Target, an Hpt domain-containing protein from Roseobacteraceae (possibly a single domain of it): MCRQISRSPLQRLLVAIGGGRDDLDELRSEYLSMAPELVQRLIGAHARGDLETLRITAHELKYNARDFGAEDLADLCEALERRARQGADIDRGELDKIAAAEENARVLLARLDLSDV

Starting binder, a 93-residue minibinder: DDKILEKLMEVLKLIEALIEIVEGGDSEGSSEDIEDAPDEARDDFRELIDEVVSSSGSGSDSSITKAISKLVKEIAKKFMEYDRIQSEKLENN

Folding the sequences together gives this model.
């Protein structure tokens, strides 16, 4: 089943920051700017065989994706992080899945009406 | 609630220190040290968010509650700042 954007993490964050949807939008904007950069760093690290950078970047993207409800992306990043930590071979197709999941989450999150959160 | 505020202030100080370390180029740790300290701070922050959400059932806000909300927002921004800088520094090495 396709997971879109889980609203529960956003609702929790909204409550924690005092209910200001403008504040939540500001945090969303920072995520939307950062996530594509991290995906490009994953791709570059993989191409260089730099497993340490790959692992750390996957770790960072995993946490940020979960905070904004992009659970499919976060799950893919967690699997990538685990494989990199174990020294396993990492298929380019796994990175392609992450890039596609990030793009999908980015579009859905940007369209999400925060008044509905 | 005073305790939640104190713990959030501690998390903020920690993430600010981590940012200064990576920005200053005084990298002294292994990759384990880089991962462990931010992860511990991130876990502490998430637990504190859970505590803030659990305690927000009352309808009346105080100046402490407003300070907590401001800190949560600031800390969230600091973690994203740290993640961006750390990844950028590793890529440029």
């Amino acid at each position: 089943m396709c997971r879109q954007i889980s609203r529960s993490p956003l609702q929790r964050l909204l409550v924690a920051i005092g209910g200001g949807r403008d504040d939540l939008d500001e945090l969303r904007s920072e995520y939307l700017s950062m996530a594509p950069e991290l995906v490009q760093r994953l791709i570059g690290a993989h191409a260089r065989g730099d497993l340490e950078t790959l692992r750390i970047t996957a770790h960072e993207l995993k946490y940020n994706a979960r905070d904004f409800g992009a659970e499919d992306l976060a799950d893919l990043c967690e699997a990538l992080e685990r494989r990199a930590r174990q020294g396993a071979d990492i298929d380019r197709g796994e990175l392609d899945k992450i890039a596609a999941a990030e793009e999908n989450a980015r579009v859905l999150l940007a369209r999400l009406d925060l008044s509905d959160v | 609630d005073d305790k939640i505020l104190e713990k959030l202030m501690e998390v903020l100080k920690l993430i600010e220190a981590l940012i200064e370390i990576v920005e200053g180029g005084d990298s002294e740790g292994s990759s384990e040290d880089i991962e462990d300290a931010p992860d511990e701070a991130r876990d502490d922050f998430r637990e504190l968010i859970d505590e803030v959400v659990s305690s927000s059932g009352s309808g009346s806000d105080s100046s402490i509650t407003k300070a907590i909300s401001k800190l949560v927002k600031e800390i969230a921004k600091k973690f994203m700042e740290y993640d961006r800088i750390q990844s950028e520094k590793l890529e440029n090495n």

All structures and changes in binding described here are computed predictions, not measurements.

The first candidate carries D83Y+S87E and is predicted to be strongly affinity-reducing relative to its parent, the starting design. In the parent's helix 3, Asp83 hydrogen-bonds to target Asn64 and lies against target Glu60, while Ser87 meets target Arg41 and hydrogen-bonds to Thr57. The candidate cannot be placed reliably on the target, so its contacts are unknown. Crowding by the larger side chains is plausible, but neither mutation can be singled out.

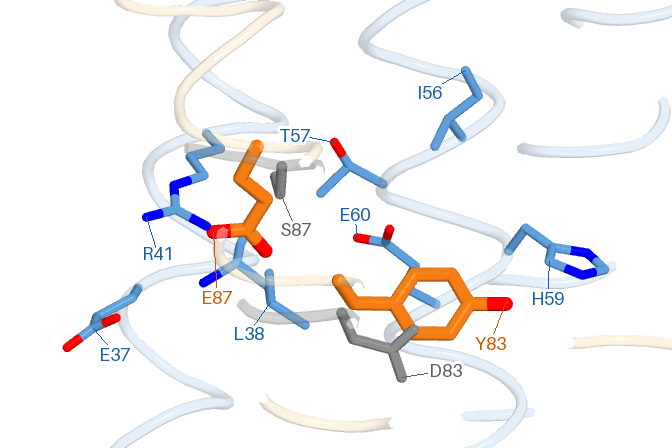
D83Y+S87E laid onto the parent's pose, with old side chains in gray, new ones in orange and target residues, including Arg41, Thr57 and Glu60, in blue. The close-ups each come from a single predicted structure, whose polar contacts are dashed; the discussion ignores those that don't recur across predictions.

For the S87T+E88P candidate, we'd expect binding to be weaker than the parent's. Binder position 87 loses its hydrogen bond to target Thr57 and only grazes Arg41, and Pro88 makes no lasting contact. Proline cannot donate a backbone hydrogen bond, so it may distort this end of helix 3.

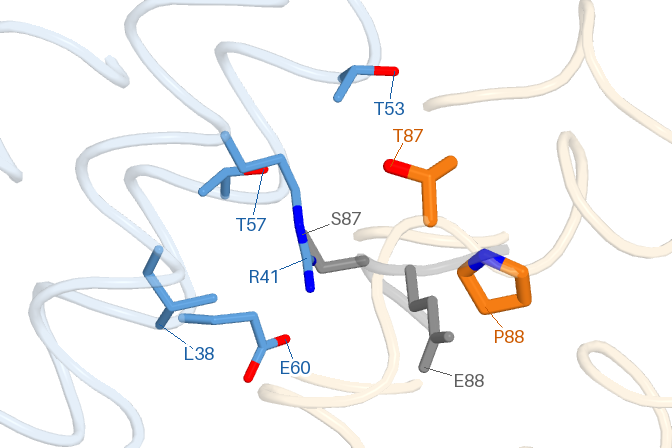
S87T+E88P near target Arg41, Thr57 and Glu60.

With V72W+E88W, predicted binding comes out far weaker than for the parent. Binder Val72 rests on target Ala16 and Ile17, whereas Glu88 only brushes target Arg41. No reliable arrangement emerges for the candidate. Tryptophan may be too large for the valine's site, though either mutation could be responsible.

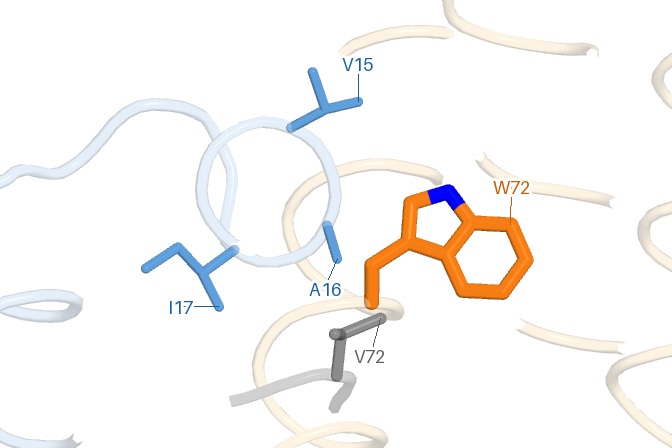
V72W beside target Val15, Ala16 and Ile17.

Relative to the parent, K73F+D83S greatly strengthens the modelled association with the target, and this candidate becomes the parent. Binder Lys73 gives up salt bridges to target Asp23 and Glu26, and Phe73 lays its ring against those residues and Leu27. Binder Ser83 keeps the hydrogen bond to target Asn64 and adds one to Glu60, where Asp83 holds a like charge close by. Binder Arg42 also gains a salt bridge to that glutamate. Nonpolar packing and relief of repulsion may both help, but their shares cannot be separated.

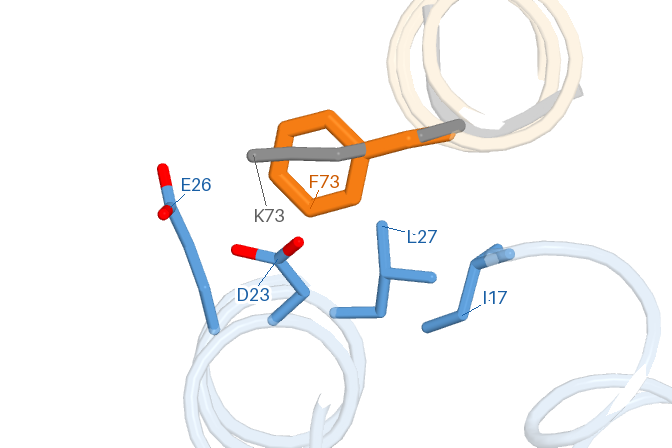
K73F among target Ile17, Asp23, Glu26 and Leu27.

S87T+E91A is classed as affinity-enhancing in the prediction, and both mutations join the parent. Binder Thr87 hydrogen-bonds to target Arg41 and fits against Thr57 and Glu60, suggesting that its extra methyl group fills useful space. Binder position 91 trades salt bridges to target Arg41 and Arg48 for simple packing against Arg41. Since S87T also appears in S87T+E88P, proline is the likelier cause of that earlier loss, although the parents differ.

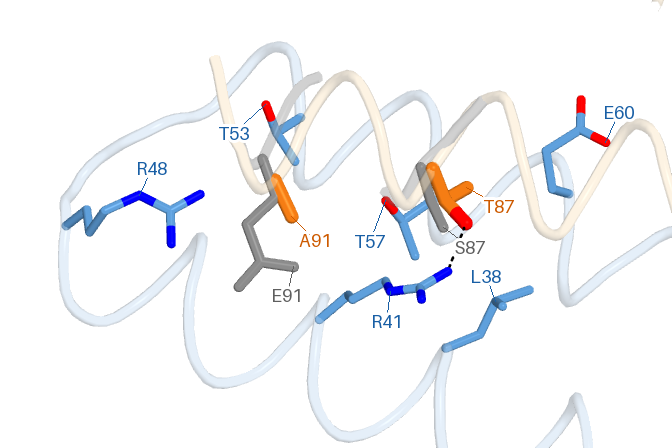
S87T+E91A with target Arg41, Arg48, Thr57 and Glu60.

For M80I+Y82F, we'd expect binding on par with the parent's, and the parent stays. Binder Met80 reaches across target Leu27, Glu30, Tyr31, Met34 and Phe68, and the shorter isoleucine misses Leu27 and Tyr31. Binder Phe82 sits more loosely against target Glu60 than the tyrosine does. New contacts, from binder Phe73 to target Ile17 and binder Thr87 to target Leu38, may compensate.

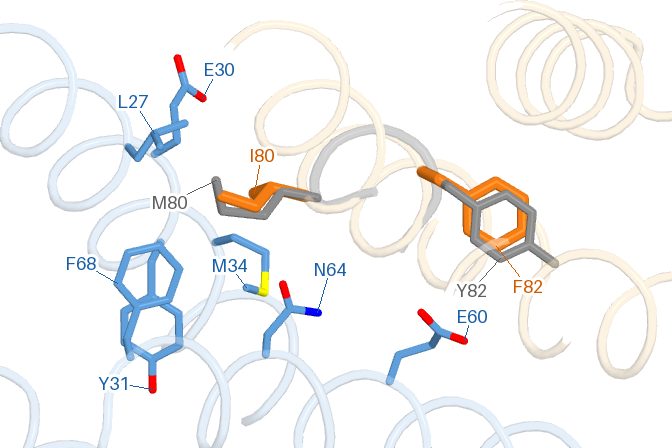
M80I+Y82F with target Leu27, Tyr31, Met34, Glu60 and Phe68.

With S31A+M80I, computed binding comes out about equal to the parent's, and neither mutation is kept. Binder Ile80 again holds target Glu30, Met34 and Phe68, while loop position 31 only skims the target as either serine or alanine. This largely nonpolar patch appears to accept both methionine and isoleucine.

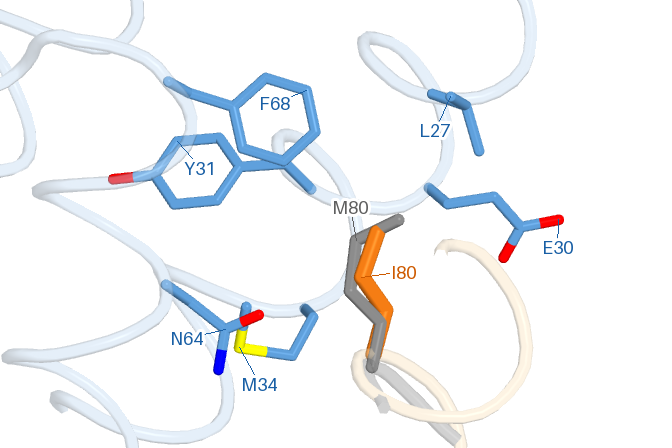
M80I facing target Leu27, Glu30, Tyr31, Met34 and Phe68.

Relative to the parent, R42Q+R84Q greatly weakens the predicted association. Binder Arg42 pairs with target Glu60 and leans on Tyr63. Binder Arg84 pairs with target Glu37, hydrogen-bonds to Ser33 and Arg41, and lies against Met34. The shorter, neutral glutamines hardly reach the target. Losing both charge and reach probably explains the drop, though neither arginine is isolated here.

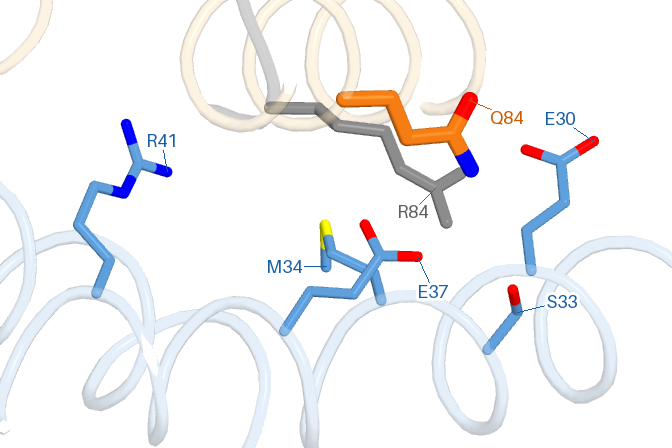
R84Q near target Ser33, Met34, Glu37 and Arg41.

The prediction for S69A+Q86F is affinity-neutral, leaving the parent unchanged. Binder Ala69 touches target Ile17 just as serine does, suggesting that the hydroxyl is dispensable. Binder Phe86 makes firmer contact with target Ile56 than glutamine does, with no evident net benefit.

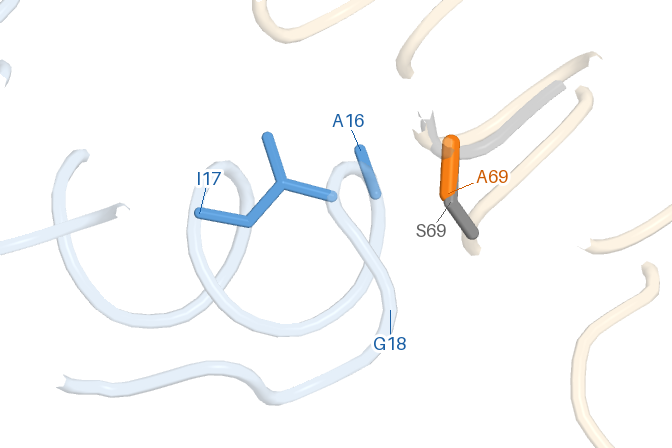
S69A beside target Ala16, Ile17 and Gly18.

For S69T+E88Q, we'd expect binding to match the parent's, and the parent is retained. Binder Thr69 extends its contact from target Ile17 to Ala16 and Gly18. Binder Gln88 rests on target Arg41 as glutamate does, so negative charge there seems unnecessary.

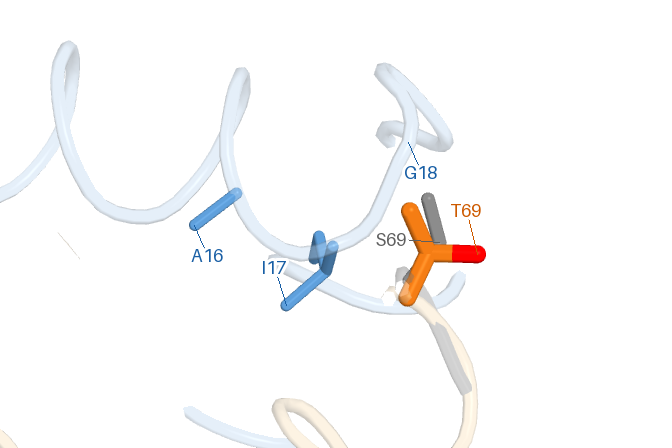
S69T beside target Ala16, Ile17 and Gly18.

With R46Y+A76Q, modelled binding comes out level with the parent's, and the pair is not carried forward. Binder Tyr46 stays against target Tyr63 but loses the hydrogen bond to its backbone, and a hydrogen bond replaces the salt bridge to target Asp67. Binder Gln76 keeps target Leu27, reaches Leu13 and also hydrogen-bonds to Asp67. The gains and losses may cancel.

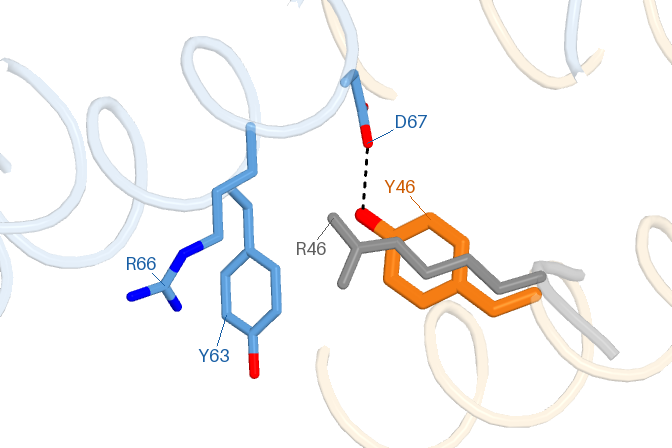
R46Y with target Tyr63, Arg66 and Asp67.

Relative to the parent, S30N+E35F leaves the predicted association essentially unaltered and is set aside. Binder loop position 30 has no stable contact before or after. Replacing binder Glu35 removes a salt bridge to target Arg55 but also a like-charge approach to Glu81, and Phe35 settles on target Ile56, apparently an even exchange.

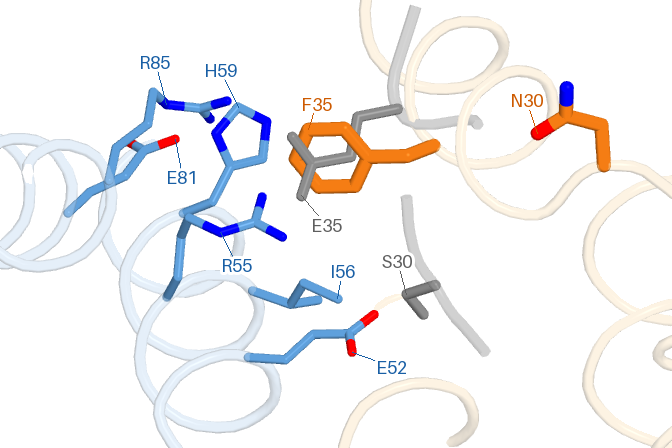
S30N+E35F with target Arg55, Ile56 and Glu81.

S83A+E88L is predicted to be affinity-neutral, so the parent stands. Binder Ala83 still touches target Glu60 but lacks serine's hydrogen bonds to Glu60 and Asn64, and binder Leu88 remains against target Arg41. This suggests that being small and uncharged matters more at position 83 than hydrogen bonding.

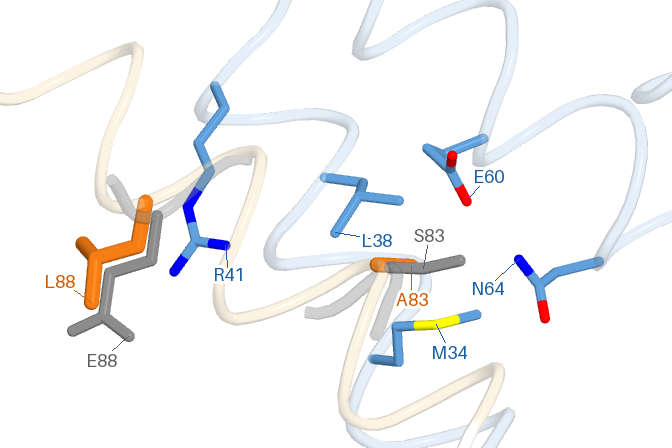
S83A+E88L with target Arg41, Glu60 and Asn64.

For R42H+E88K, we'd expect weaker binding than the parent's. Binder His42 keeps target Tyr63 and hydrogen-bonds to Asp67, but the salt bridge to target Glu60 is gone, as it is with Gln42. Binder Lys88 also brings a positive charge against target Arg41. Either change could account for the loss.

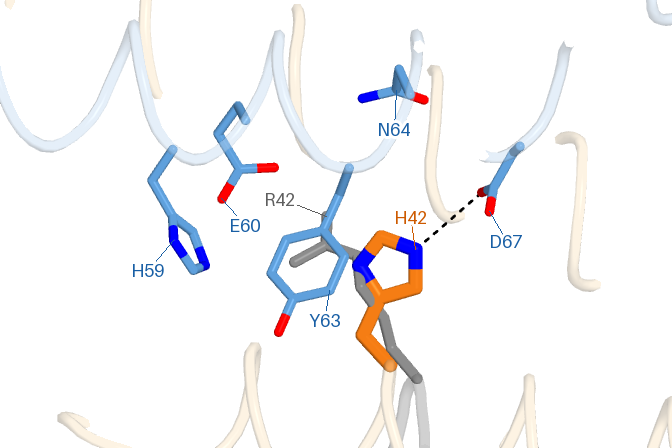
R42H among target Glu60, Tyr63 and Asp67.

With A76Y+T87M, predicted binding comes out far weaker than for the parent. Binder Tyr76 reaches target Leu13, Leu27 and Phe68 and hydrogen-bonds to Asn64 and Asp67. Binder Met87 lies against target Glu37, Leu38 and Arg41, without threonine's hydrogen bond or its contacts with Thr57 and Glu60. Meanwhile, binder Val72 loses target Ile17 and binder Met80 loses target Leu27, so the added bulk may unseat helix 3 despite the new contacts.

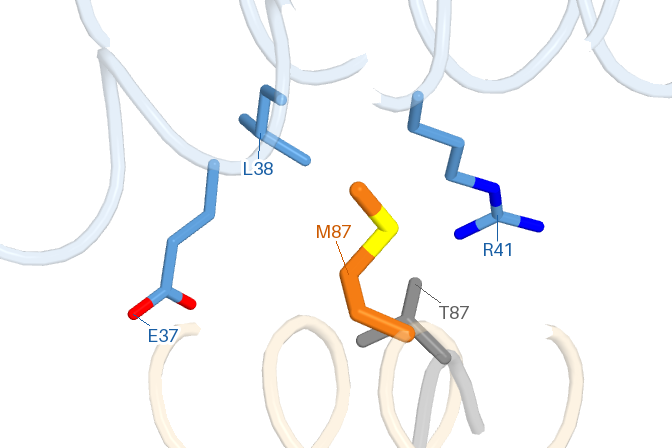
T87M near target Glu37, Leu38 and Arg41, with the parent laid onto the candidate's pose.

Relative to the parent, E35Y+L90I makes little difference to the computed association and is not kept. Binder Tyr35 sheds glutamate's attraction to target Arg55 and its repulsion from Glu81, and only brushes target Ile56. Binder Ile90 retains target Thr53 and Ile56 and adds Glu52, consistent with a conservative swap.

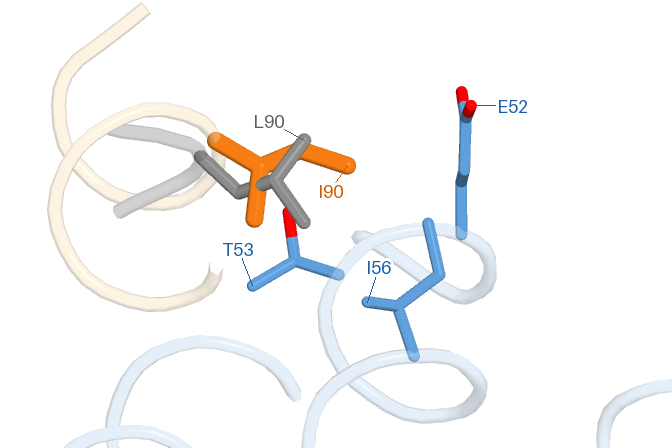
L90I against target Glu52, Thr53 and Ile56.

The prediction classes E32M+S69E as affinity-reducing. Binder position 32 makes no persistent contact in either form, and Glu69 touches target Ile17 and Gly18. Elsewhere, binder Arg46 loses its hydrogen bond to the backbone of target Tyr63, and binder Arg84 its packing against target Ser33. The contacts at the mutated sites do not clearly explain the result.

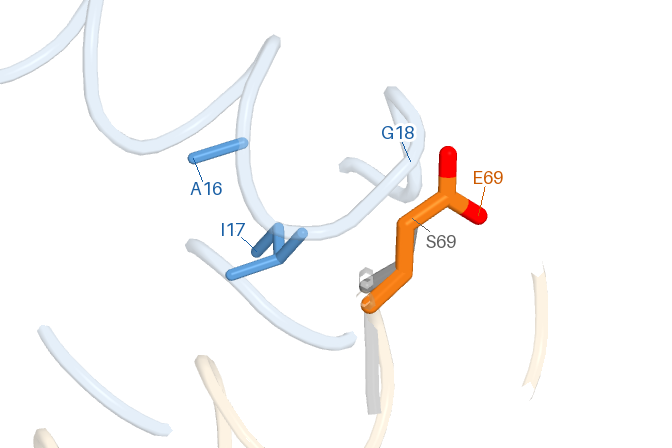
S69E beside target Ala16, Ile17 and Gly18.

The best design overall carries K73F+D83S+S87T+E91A, has a confidently modelled interface and is predicted to bind far better than the starting design: DDKILEKLMEVLKLIEALIEIVEGGDSEGSSEDIEDAPDEARDDFRELIDEVVSSSGSGSDSSITKAISKLVFEIAKKFMEYSRIQTEKLANN

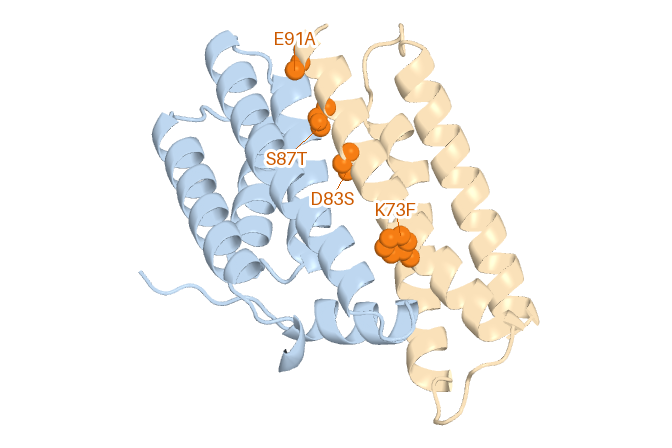
The final complex, with the target in pale blue, the binder in pale orange and the K73F+D83S+S87T+E91A side chains as orange spheres.

The predictions favor a binder whose helix 3 presents nonpolar side chains matched to the available space: Val72 on target Ala16 and Ile17, Phe73 and a compact Ala76 on target Leu27, and methionine or isoleucine at 80 on target Met34 and Phe68. Further along, they favor a small, uncharged residue at binder position 83 beside target Glu60, and Thr87 together with Ala91 near target Arg41. Binder Arg42, on helix 2, and Arg84 are best kept long and positive to meet target Glu60 and Glu37, respectively. Binder positions 35, 46, 86 and 90 appear more forgiving.

The predictions disfavor aspartate at binder position 83, bulky aromatics at 72, 76 or 83, long side chains at 87, proline, lysine or tryptophan at 88, and glutamate at 69. Each of these cautions is inferred from paired mutations, so the partner mutation may bear some or all of the effect.